Shaping a nanobody against a GRAM domain-containing protein

A loop leucine is the landmark of this site on a GRAM domain-containing protein from Cytophagales. The starting nanobody lays phenylalanines against its side chain and hydrogen bonds to its backbone through a tyrosine. Beside it run strands that mix hydrophobic and polar side chains.

Target sequence: MKDESLSPEGTYAIRFDVFEVRMSHWVEVPGIFRLADDALLFDLRGEVWSAGPIAWLSDSVVQLSVRRYPGRVSCELVLNLQVGRGVAICGTNRFEGALSALENWVRRQ

Starting nanobody: EVQLVESGGGLVQPGGSLTLSCAASGSTFNIVFRAWYRQAPGKKRELVAGILLEVIKDYMDSVKGRFTISRDNAKNSVYLQMNSLRAEDTAVYYCAAFVLSPGGAKFYWGQGTLVTVSS

Modelled complex:
Amino acid sequence: MKDESLSPEGTYAIRFDVFEVRMSHWVEVPGIFRLADDALLFDLRGEVWSAGPIAWLSDSVVQLSVRRYPGRVSCELVLNLQVGRGVAICGTNRFEGALSALENWVRRQ
Amino acid sequence: EVQLVESGGGLVQPGGSLTLSCAASGSTFNIVFRAWYRQAPGKKRELVAGILLEVIKDYMDSVKGRFTISRDNAKNSVYLQMNSLRAEDTAVYYCAAFVLSPGGAKFYWGQGTLVTVSS
Repeated sequence: MKDESLSPEGTYAIRFDVFEVRMSHWVEVPGIFRLADDALLFDLRGEVWSAGPIAWLSDSVVQLSVRRYPGRVSCELVLNLQVGRGVAICGTNRFEGALSALENWVRRQ
Repeated sequence: EVQLVESGGGLVQPGGSLTLSCAASGSTFNIVFRAWYRQAPGKKRELVAGILLEVIKDYMDSVKGRFTISRDNAKNSVYLQMNSLRAEDTAVYYCAAFVLSPGGAKFYWGQGTLVTVSS
């Protein structure tokens, strides 16, 4: 269980809210921050999205998998945190745009 | 499946220029990130330059202002223009493509092309 995931040069962090949802089933719901000013850049916390594998492609570009619990909705995300844009694919549905728009789109899946 | 073929590496003097090319073939519609990485002897592979969503460019700090990543959609190719080359730029350069699909996410890599910057 990870408390946070740091980008390679430490510019950004992914932090997790950890919740028990059923019968000792635990999920880790991600929020992504710029550490210099603690700005929140992308946030699935407050809803039950379980974080899966995370890969930092560079200091500013991160790939992460998220799954909505309960159910079968699963998304793969690639985010450029410096520019503030990204892409997600959830099943056959795809969206690309600004991080705030992408966040809203993912939440509605 | 994506296949990547690099070209353009070679020996160049400090201050010189090279252009690297990477042609992609196969199922390229789902590529969301195209990039150049490099690996010098004894060092880890590092991102040099990348393009997210065909328009969002990113560069490592030491190459900003000297290197330019670009693409040609008609040729399904990405390029790295390297100017003002330094000895520290000596490395094997790898083209990479990152694919998002309903089944998950995957990197594809080229075989690499050697760039040597030496007097």

Every structure and outcome here is a computed prediction, with nothing measured at the bench. Numbering is sequential along each chain and follows no antibody scheme. Mutations are always in the binder, and each round is made from, and compared with, the working design, the best so far.

1. Q: What does p.Ala105Leu do in CDR3? A: It is predicted to destabilize the complex. Binder Ala105 rests against target Gln63, whereas the leucine variant cannot be placed reliably. A bulky hydrophobic group may fit poorly beside that polar side chain.

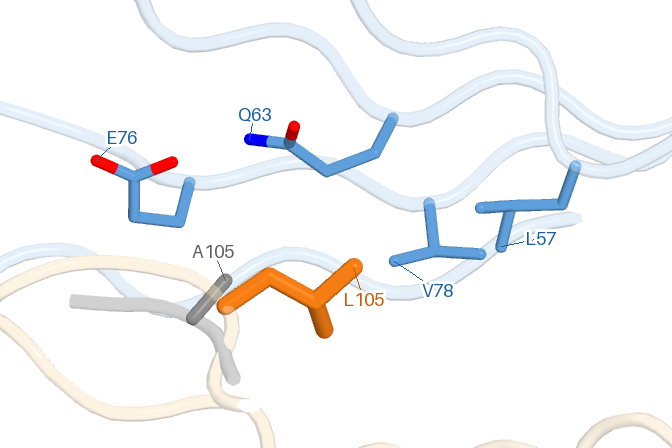
Close-up of p.Ala105Leu, with the old side chain gray, the new one orange, and target Leu57, Gln63, Glu76 and Val78 blue. Here and below, any dashes link polar atoms that lie close in one sampled model; only those that persist from model to model count as bonds in the text.

2. Q: How do p.Val32Asn, p.Asp58Met, p.Leu100His and p.Pro102Tyr fare across the three CDRs? A: They come out behind in the prediction, with no dependable pose. In the working design, Val32 meets target Val87, Asp58 hydrogen bonds to target Ser58 and Ser60, Leu100 covers target Glu76, Val78 and Ile89, and Pro102 meets target Gly91. Polar replacements over hydrophobic strand residues may hurt, but no mutation is isolated.

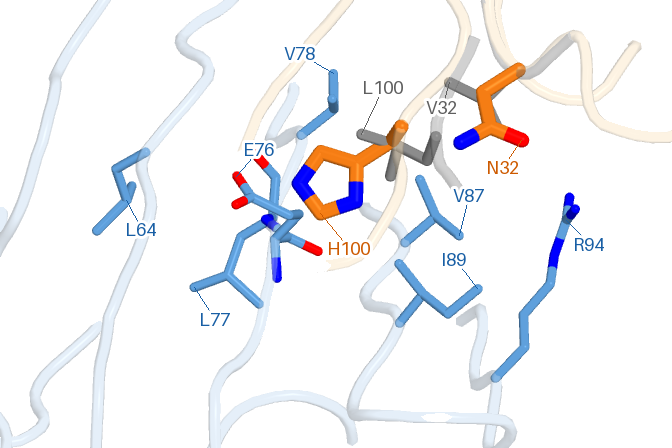
The p.Leu100His and p.Val32Asn mutations, laid onto the earlier pose, near target Glu76, Val78, Val87 and Ile89.

3. Q: What does p.Ala105Ser do in CDR3? A: It is predicted to stabilize the complex and joins the working design. Where alanine leans on target Gln63, serine only grazes Gln63 and Glu76. A small hydroxyl plausibly suits these polar neighbours, although no hydrogen bond appears in this round.

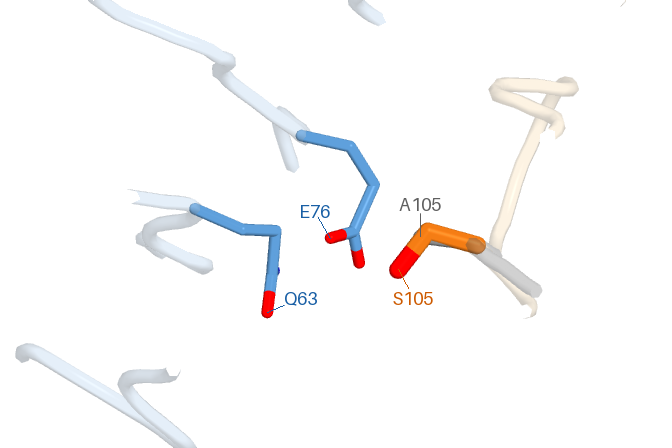
Close-up of p.Ala105Ser with target Gln63 and Glu76.

4. Q: What follows from p.Asp58Thr in CDR2 and p.Leu100Ile in CDR3? A: The pair comes out behind in the prediction. Binder position 58 trades a hydrogen bond to target Ser60 for contact with Val61, while position 100 keeps target Glu76 and Ile89 but loses Val78. Binder Val32 and Pro102 also lose their packing, though CDR2 newly reaches target Gly86 and Glu96. Isoleucine branches closer to the backbone than leucine, which may unseat CDR3.

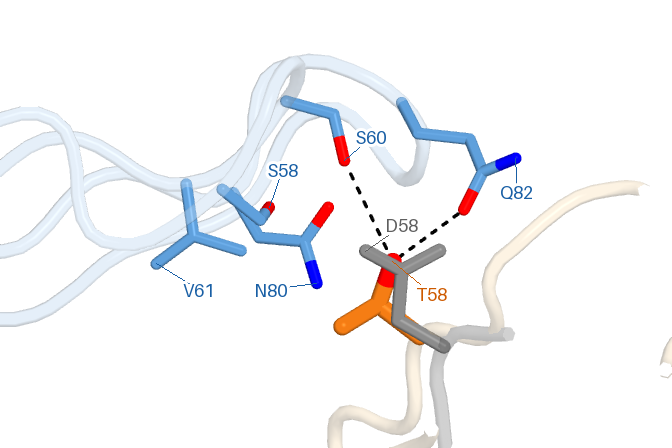
Close-up of p.Asp58Thr with target Ser58, Ser60, Val61 and Asn80.

5. Q: How do p.Val32Phe, p.Leu53Thr, p.Ile56Met and p.Phe107Val fare across the CDRs? A: They are predicted to destabilize the complex greatly, and the binder's placement becomes uncertain. The original side chains cover target Val87 (from position 32), Val87 and Glu96 (53), Val83 and Arg85 (56), and Leu57 (107). Reshaping so much hydrophobic surface probably spoils the fit, but the blame cannot be divided.

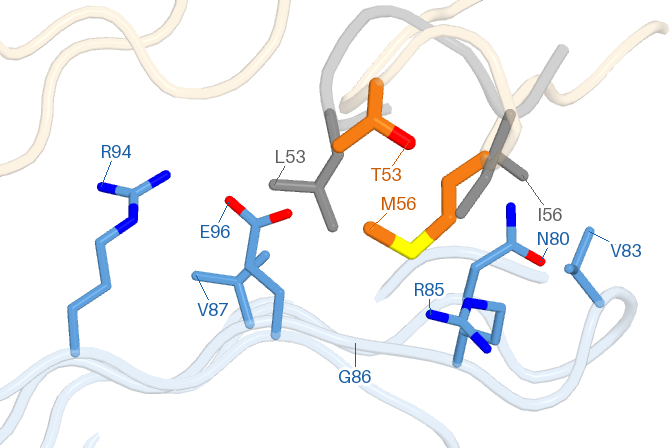
The p.Ile56Met and p.Leu53Thr mutations beside target Val83, Arg85, Val87 and Glu96.

6. Q: What comes of p.Lys57Thr in CDR2 with p.Phe98Val and p.Gly104Arg in CDR3? A: They come out far ahead in the prediction, and all are kept. Binder Val98 retains target Leu57 but gives up Gln63 and Val78. Glycine at 104 only brushes target Glu76, whereas Arg104 makes a backbone hydrogen bond with it, and binder Ser105 now bonds to it too. Binder position 57 has no lasting contact either way. Removing the ring may let CDR3 settle against the glutamate, though the credit belongs to the set.

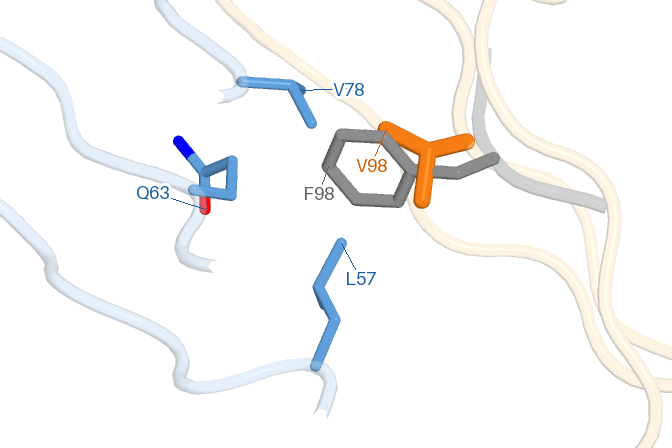
Close-up of p.Phe98Val with target Leu57, Gln63 and Val78.

7. Q: What comes of p.Leu52Gln in CDR2 with p.Pro102Thr and p.Ser105Tyr in CDR3? A: They fall far behind in the prediction, leaving no trustworthy pose. Beforehand, binder Leu52 lies on target Val78 and Asn80, binder Pro102 lies on target Ile89 and Gly91, and binder Ser105 hydrogen bonds to target Gln63 and Glu76. Tyrosine may crowd position 105, as leucine seems to, and glutamine may be too polar for target Val78.

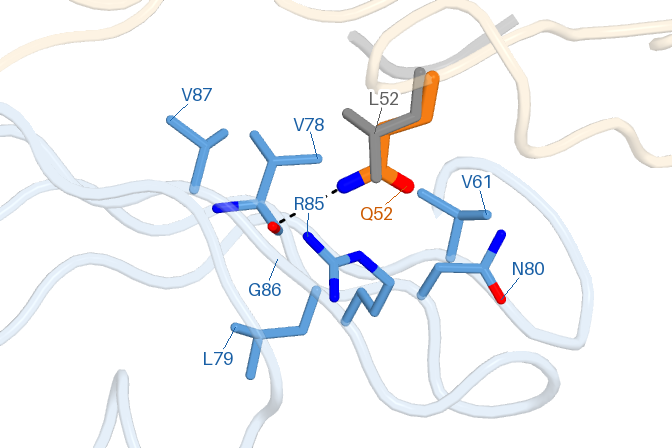
Close-up of p.Leu52Gln with target Val78, Asn80 and Val87.

8. Q: What do p.Leu52Asp and p.Asp58Phe do in CDR2? A: They are predicted to destabilize the complex severely. The new contacts cannot be read with confidence. Position 52 brings a charge where leucine covers target Val78 and Asn80, and a phenyl ring cannot replace aspartate's hydrogen bonds to target Ser58 and Ser60. Either change could be costly.

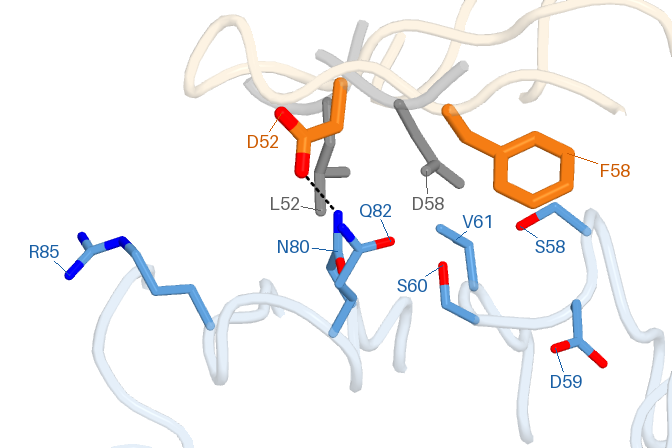
The p.Asp58Phe and p.Leu52Asp mutations beside target Ser58, Ser60, Val61 and Asn80.

9. Q: How do p.Phe33Leu in CDR1 and p.Gly103Arg in CDR3 fare? A: They come out behind in the prediction. Binder Phe33 spans target Leu57 and Val61, but leucine scarcely reaches Leu57. Position 103 stays marginal, near target Glu76. Hydrogen bonds to target Ser58 and Gln63 vanish, as does the contact of binder Ile56 with target Asn80, while binder Ser105 gains a backbone bond with target Glu76. Losing the ring's reach seems the likelier cause.

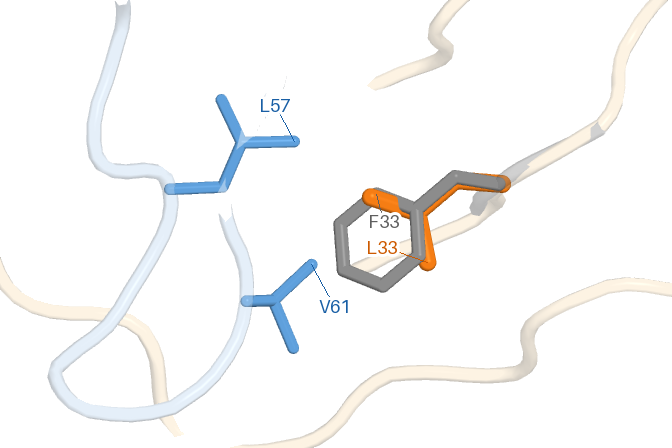
Close-up of p.Phe33Leu with target Leu57 and Val61.

10. Q: What does p.Ile56Tyr do in CDR2? A: It comes out about level in the prediction and is not kept. Tyrosine preserves the packing against target Val83 and Arg85, drops Asn80, and adds a hydrogen bond to Arg85. The gain and loss may cancel.

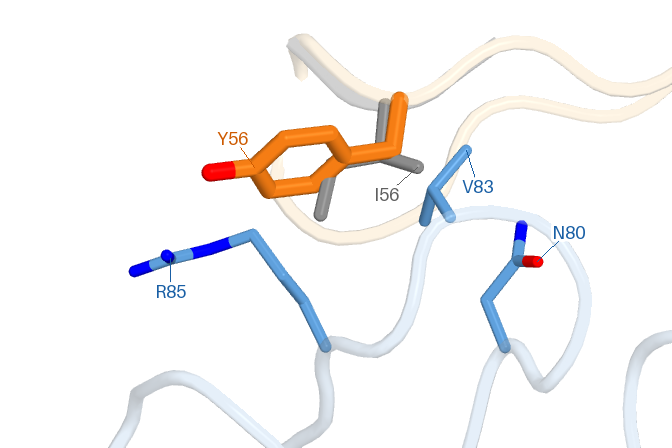
Close-up of p.Ile56Tyr with target Asn80, Val83 and Arg85.

11. Q: What follows from p.Leu53Ser, p.Ile56Asn and p.Asp58Thr in CDR2, plus p.Gly103Ile? A: The set is predicted to destabilize the complex. Binder position 53 lets go of target Val87 and Glu96, and position 56 leaves target Val83 and Arg85, hydrogen bonding to Asn80 instead. Binder Thr58 loses the bond to target Ser58, keeps Ser60 and meets Val61. Binder Thr57 gains a backbone bond with target Asn80, and position 103 remains peripheral. The new polar contacts apparently do not repay the lost packing.

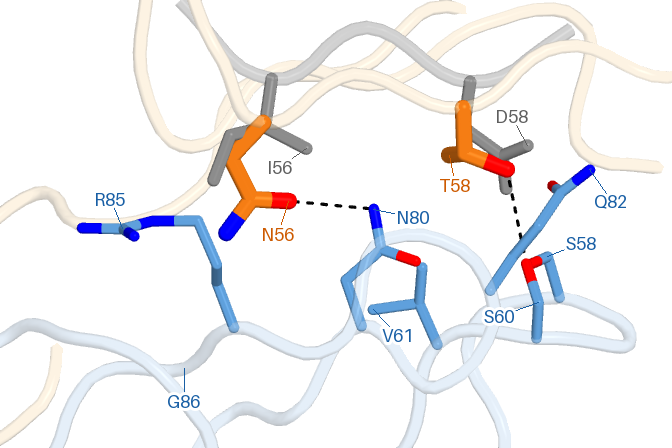
The p.Asp58Thr and p.Ile56Asn mutations beside target Ser60, Val61, Asn80 and Arg85.

12. Q: What comes of p.Asn30Ser in CDR1 with p.Ser101Tyr and p.Phe107Leu in CDR3? A: The prediction is essentially unchanged, so the working design stays. Position 30 loses a faint touch on target Arg94, and position 101 still skims target Glu76 and Ile89. Position 107 releases target Leu57, which suggests that this ring is dispensable.

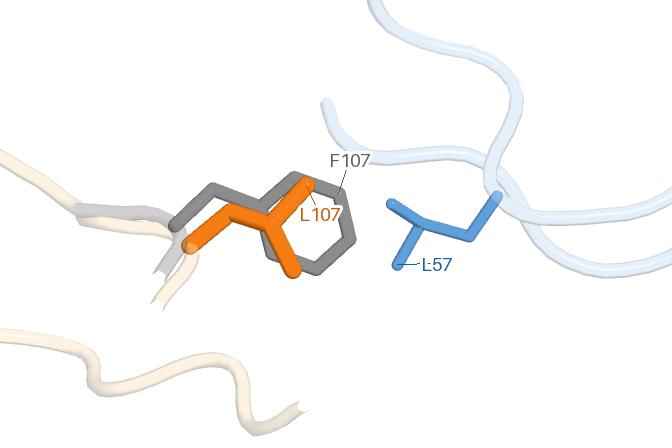
Close-up of p.Phe107Leu with target Leu57.

13. Q: How do p.Asn30Asp, p.Asp58Asn and p.Gly103Asn fare? A: They finish roughly even in the prediction and are set aside. Positions 30 and 103 still graze target Arg94 and Glu76, respectively. Position 58 exchanges its hydrogen bonds to target Ser58 and Ser60 for light contacts, so neither those bonds nor its charge seems essential.

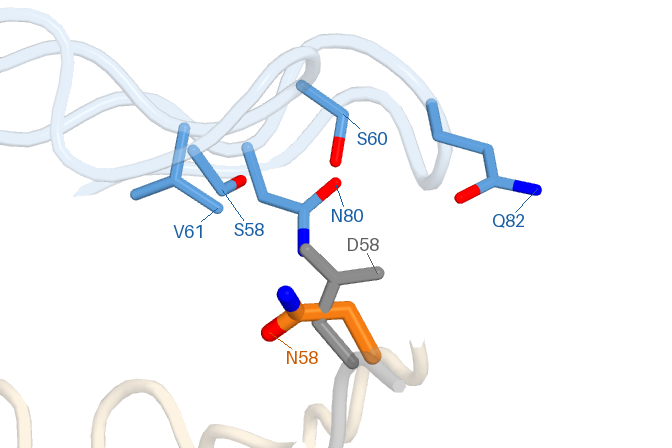
Close-up of p.Asp58Asn with target Ser58, Ser60, Val61 and Asn80.

14. Q: What do p.Phe33Asp, p.Leu53Val and p.Pro102Ser do together? A: They come out far behind in the prediction, and no convincing pose emerges. The replaced residues cover target Leu57 and Val61, Val87 and Glu96, and Ile89 and Gly91, respectively. A carboxylate facing the first, hydrophobic pair is a likely liability, although the other mutations may contribute.

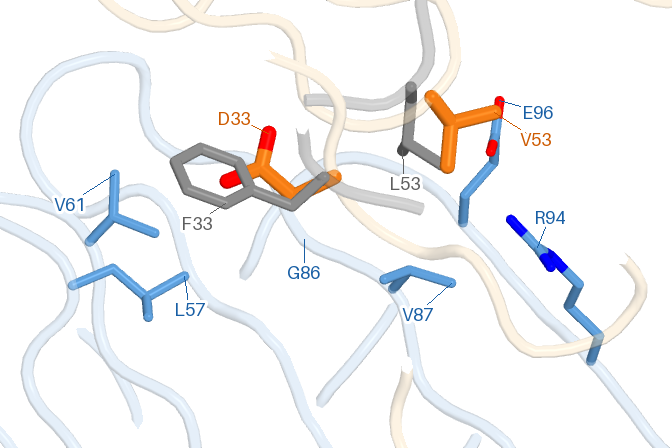
The p.Leu53Val and p.Phe33Asp mutations beside target Leu57, Val61, Val87 and Glu96.

15. Q: What follows from p.Ile56Val and p.Asp58Met in CDR2? A: They are predicted to destabilize the complex greatly. The shorter valine holds target Val83 but loses Asn80 and Arg85. Methionine rests on target Val61 without aspartate's bonds to the serines. Binder Asn30 gains a hydrogen bond to target Arg94, but weakening two neighbouring CDR2 contacts at once may outweigh it.

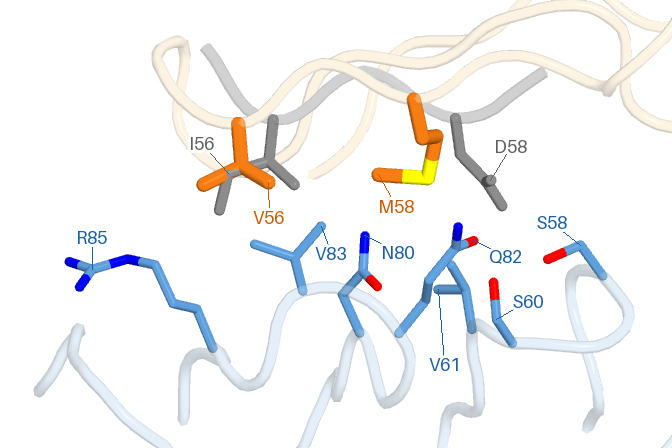
The p.Ile56Val and p.Asp58Met mutations beside target Val61, Asn80, Val83 and Arg85.

16. Q: How do p.Val55Thr in CDR2 and p.Ser101Phe in CDR3 fare? A: They come out ahead in the prediction and are carried forward. Position 55 has no steady contact in either form, and position 101 only skims target Glu76 and Ile89 in both. Binder Ser105 even loses its hydrogen bond to target Glu76. The contacts do not explain this gain.

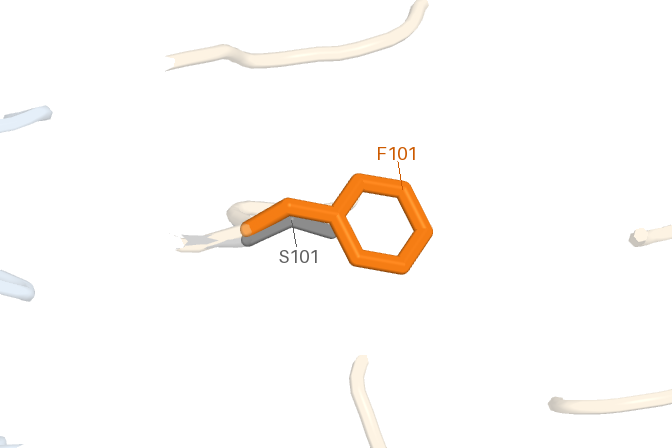
Close-up of p.Ser101Phe, with no target residue near enough to draw.

17. Q: What comes of p.Phe29Ser, p.Asp58Thr, p.Val99Ala and p.Phe107Leu across the CDRs? A: They are predicted to stabilize the complex and enter the working design. Position 58 stays against target Val61 and switches its hydrogen bonding from target Ser58 and Ser60 to Asn80. Binder Ser29 newly brushes target Arg94, position 99 remains out of contact, and position 107 releases target Leu57. Threonine's methyl and hydroxyl may suit this mixed patch, but it also appears in the setbacks of rounds 4 and 11, so its own contribution is uncertain.

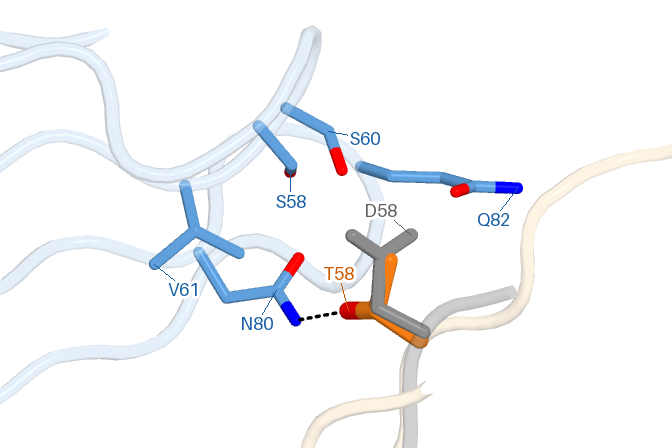
Close-up of p.Asp58Thr with target Ser58, Ser60, Val61 and Asn80.

18. Q: What do p.Arg34Met, p.Thr58Val, p.Phe101Tyr and p.Arg104Tyr do across the CDRs? A: They come out about level in the prediction and are not kept. Binder Val58 retains target Val61 but loses the bond to Asn80, while binder Ser105 regains its bond to target Glu76. Position 34 stays out of contact and 101 stays marginal. Binder Tyr104 preserves the backbone bond with target Glu76, suggesting that arginine's charge is not required.

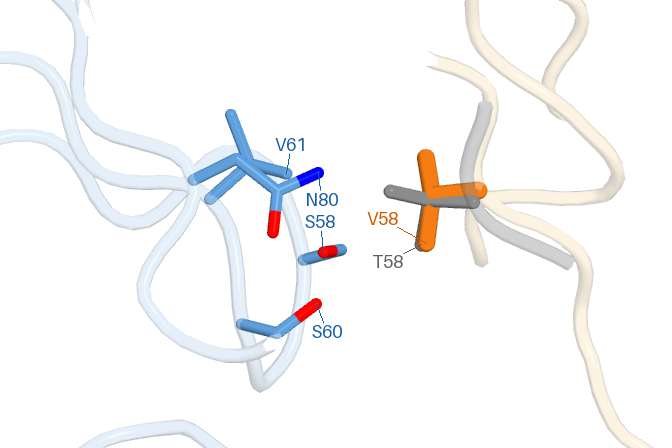
Close-up of p.Thr58Val with target Ser58, Ser60, Val61 and Asn80.

The best design is the one from round 17, which carries the mutations of rounds 3, 6, 16 and 17. It comes out far ahead of the start in the prediction, with a confidently modelled interface.

Final nanobody: EVQLVESGGGLVQPGGSLTLSCAASGSTSNIVFRAWYRQAPGKKRELVAGILLETITTYMDSVKGRFTISRDNAKNSVYLQMNSLRAEDTAVYYCAAVALFPGRSKLYWGQGTLVTVSS

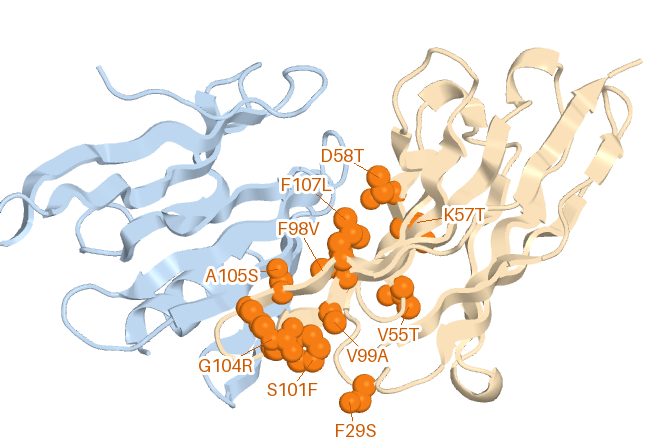
The whole final complex, with the target pale blue, the binder pale orange and side chains that differ from the start as orange spheres.

For this target, the predictions favor a broad hydrophobic footprint. Binder Phe33 and Val98 cover target Leu57, framework Tyr37 bonds to its backbone, and framework Leu47 rests on target Ser58. Binder Val32, Leu52, Leu53 and Leu100 cover the strand surface of target Val78, Val87 and Ile89, with binder Pro102 against target Gly91. At binder position 56, isoleucine or tyrosine is large enough to reach both target Val83 and Arg85.

At the polar patches, the predictions favor a small serine at binder 105 beside target Gln63, and a backbone hydrogen bond between binder 104 and target Glu76. Binder 58 accommodates aspartate, asparagine, threonine or valine in suitable company.

They disfavor bulk at binder 105. They also disfavor combinations that put methionine or phenylalanine at binder 58, remove the ring at 33, or shrink, reshape or add polarity to the strand-facing leucines, although those lessons rest on mutations made in groups.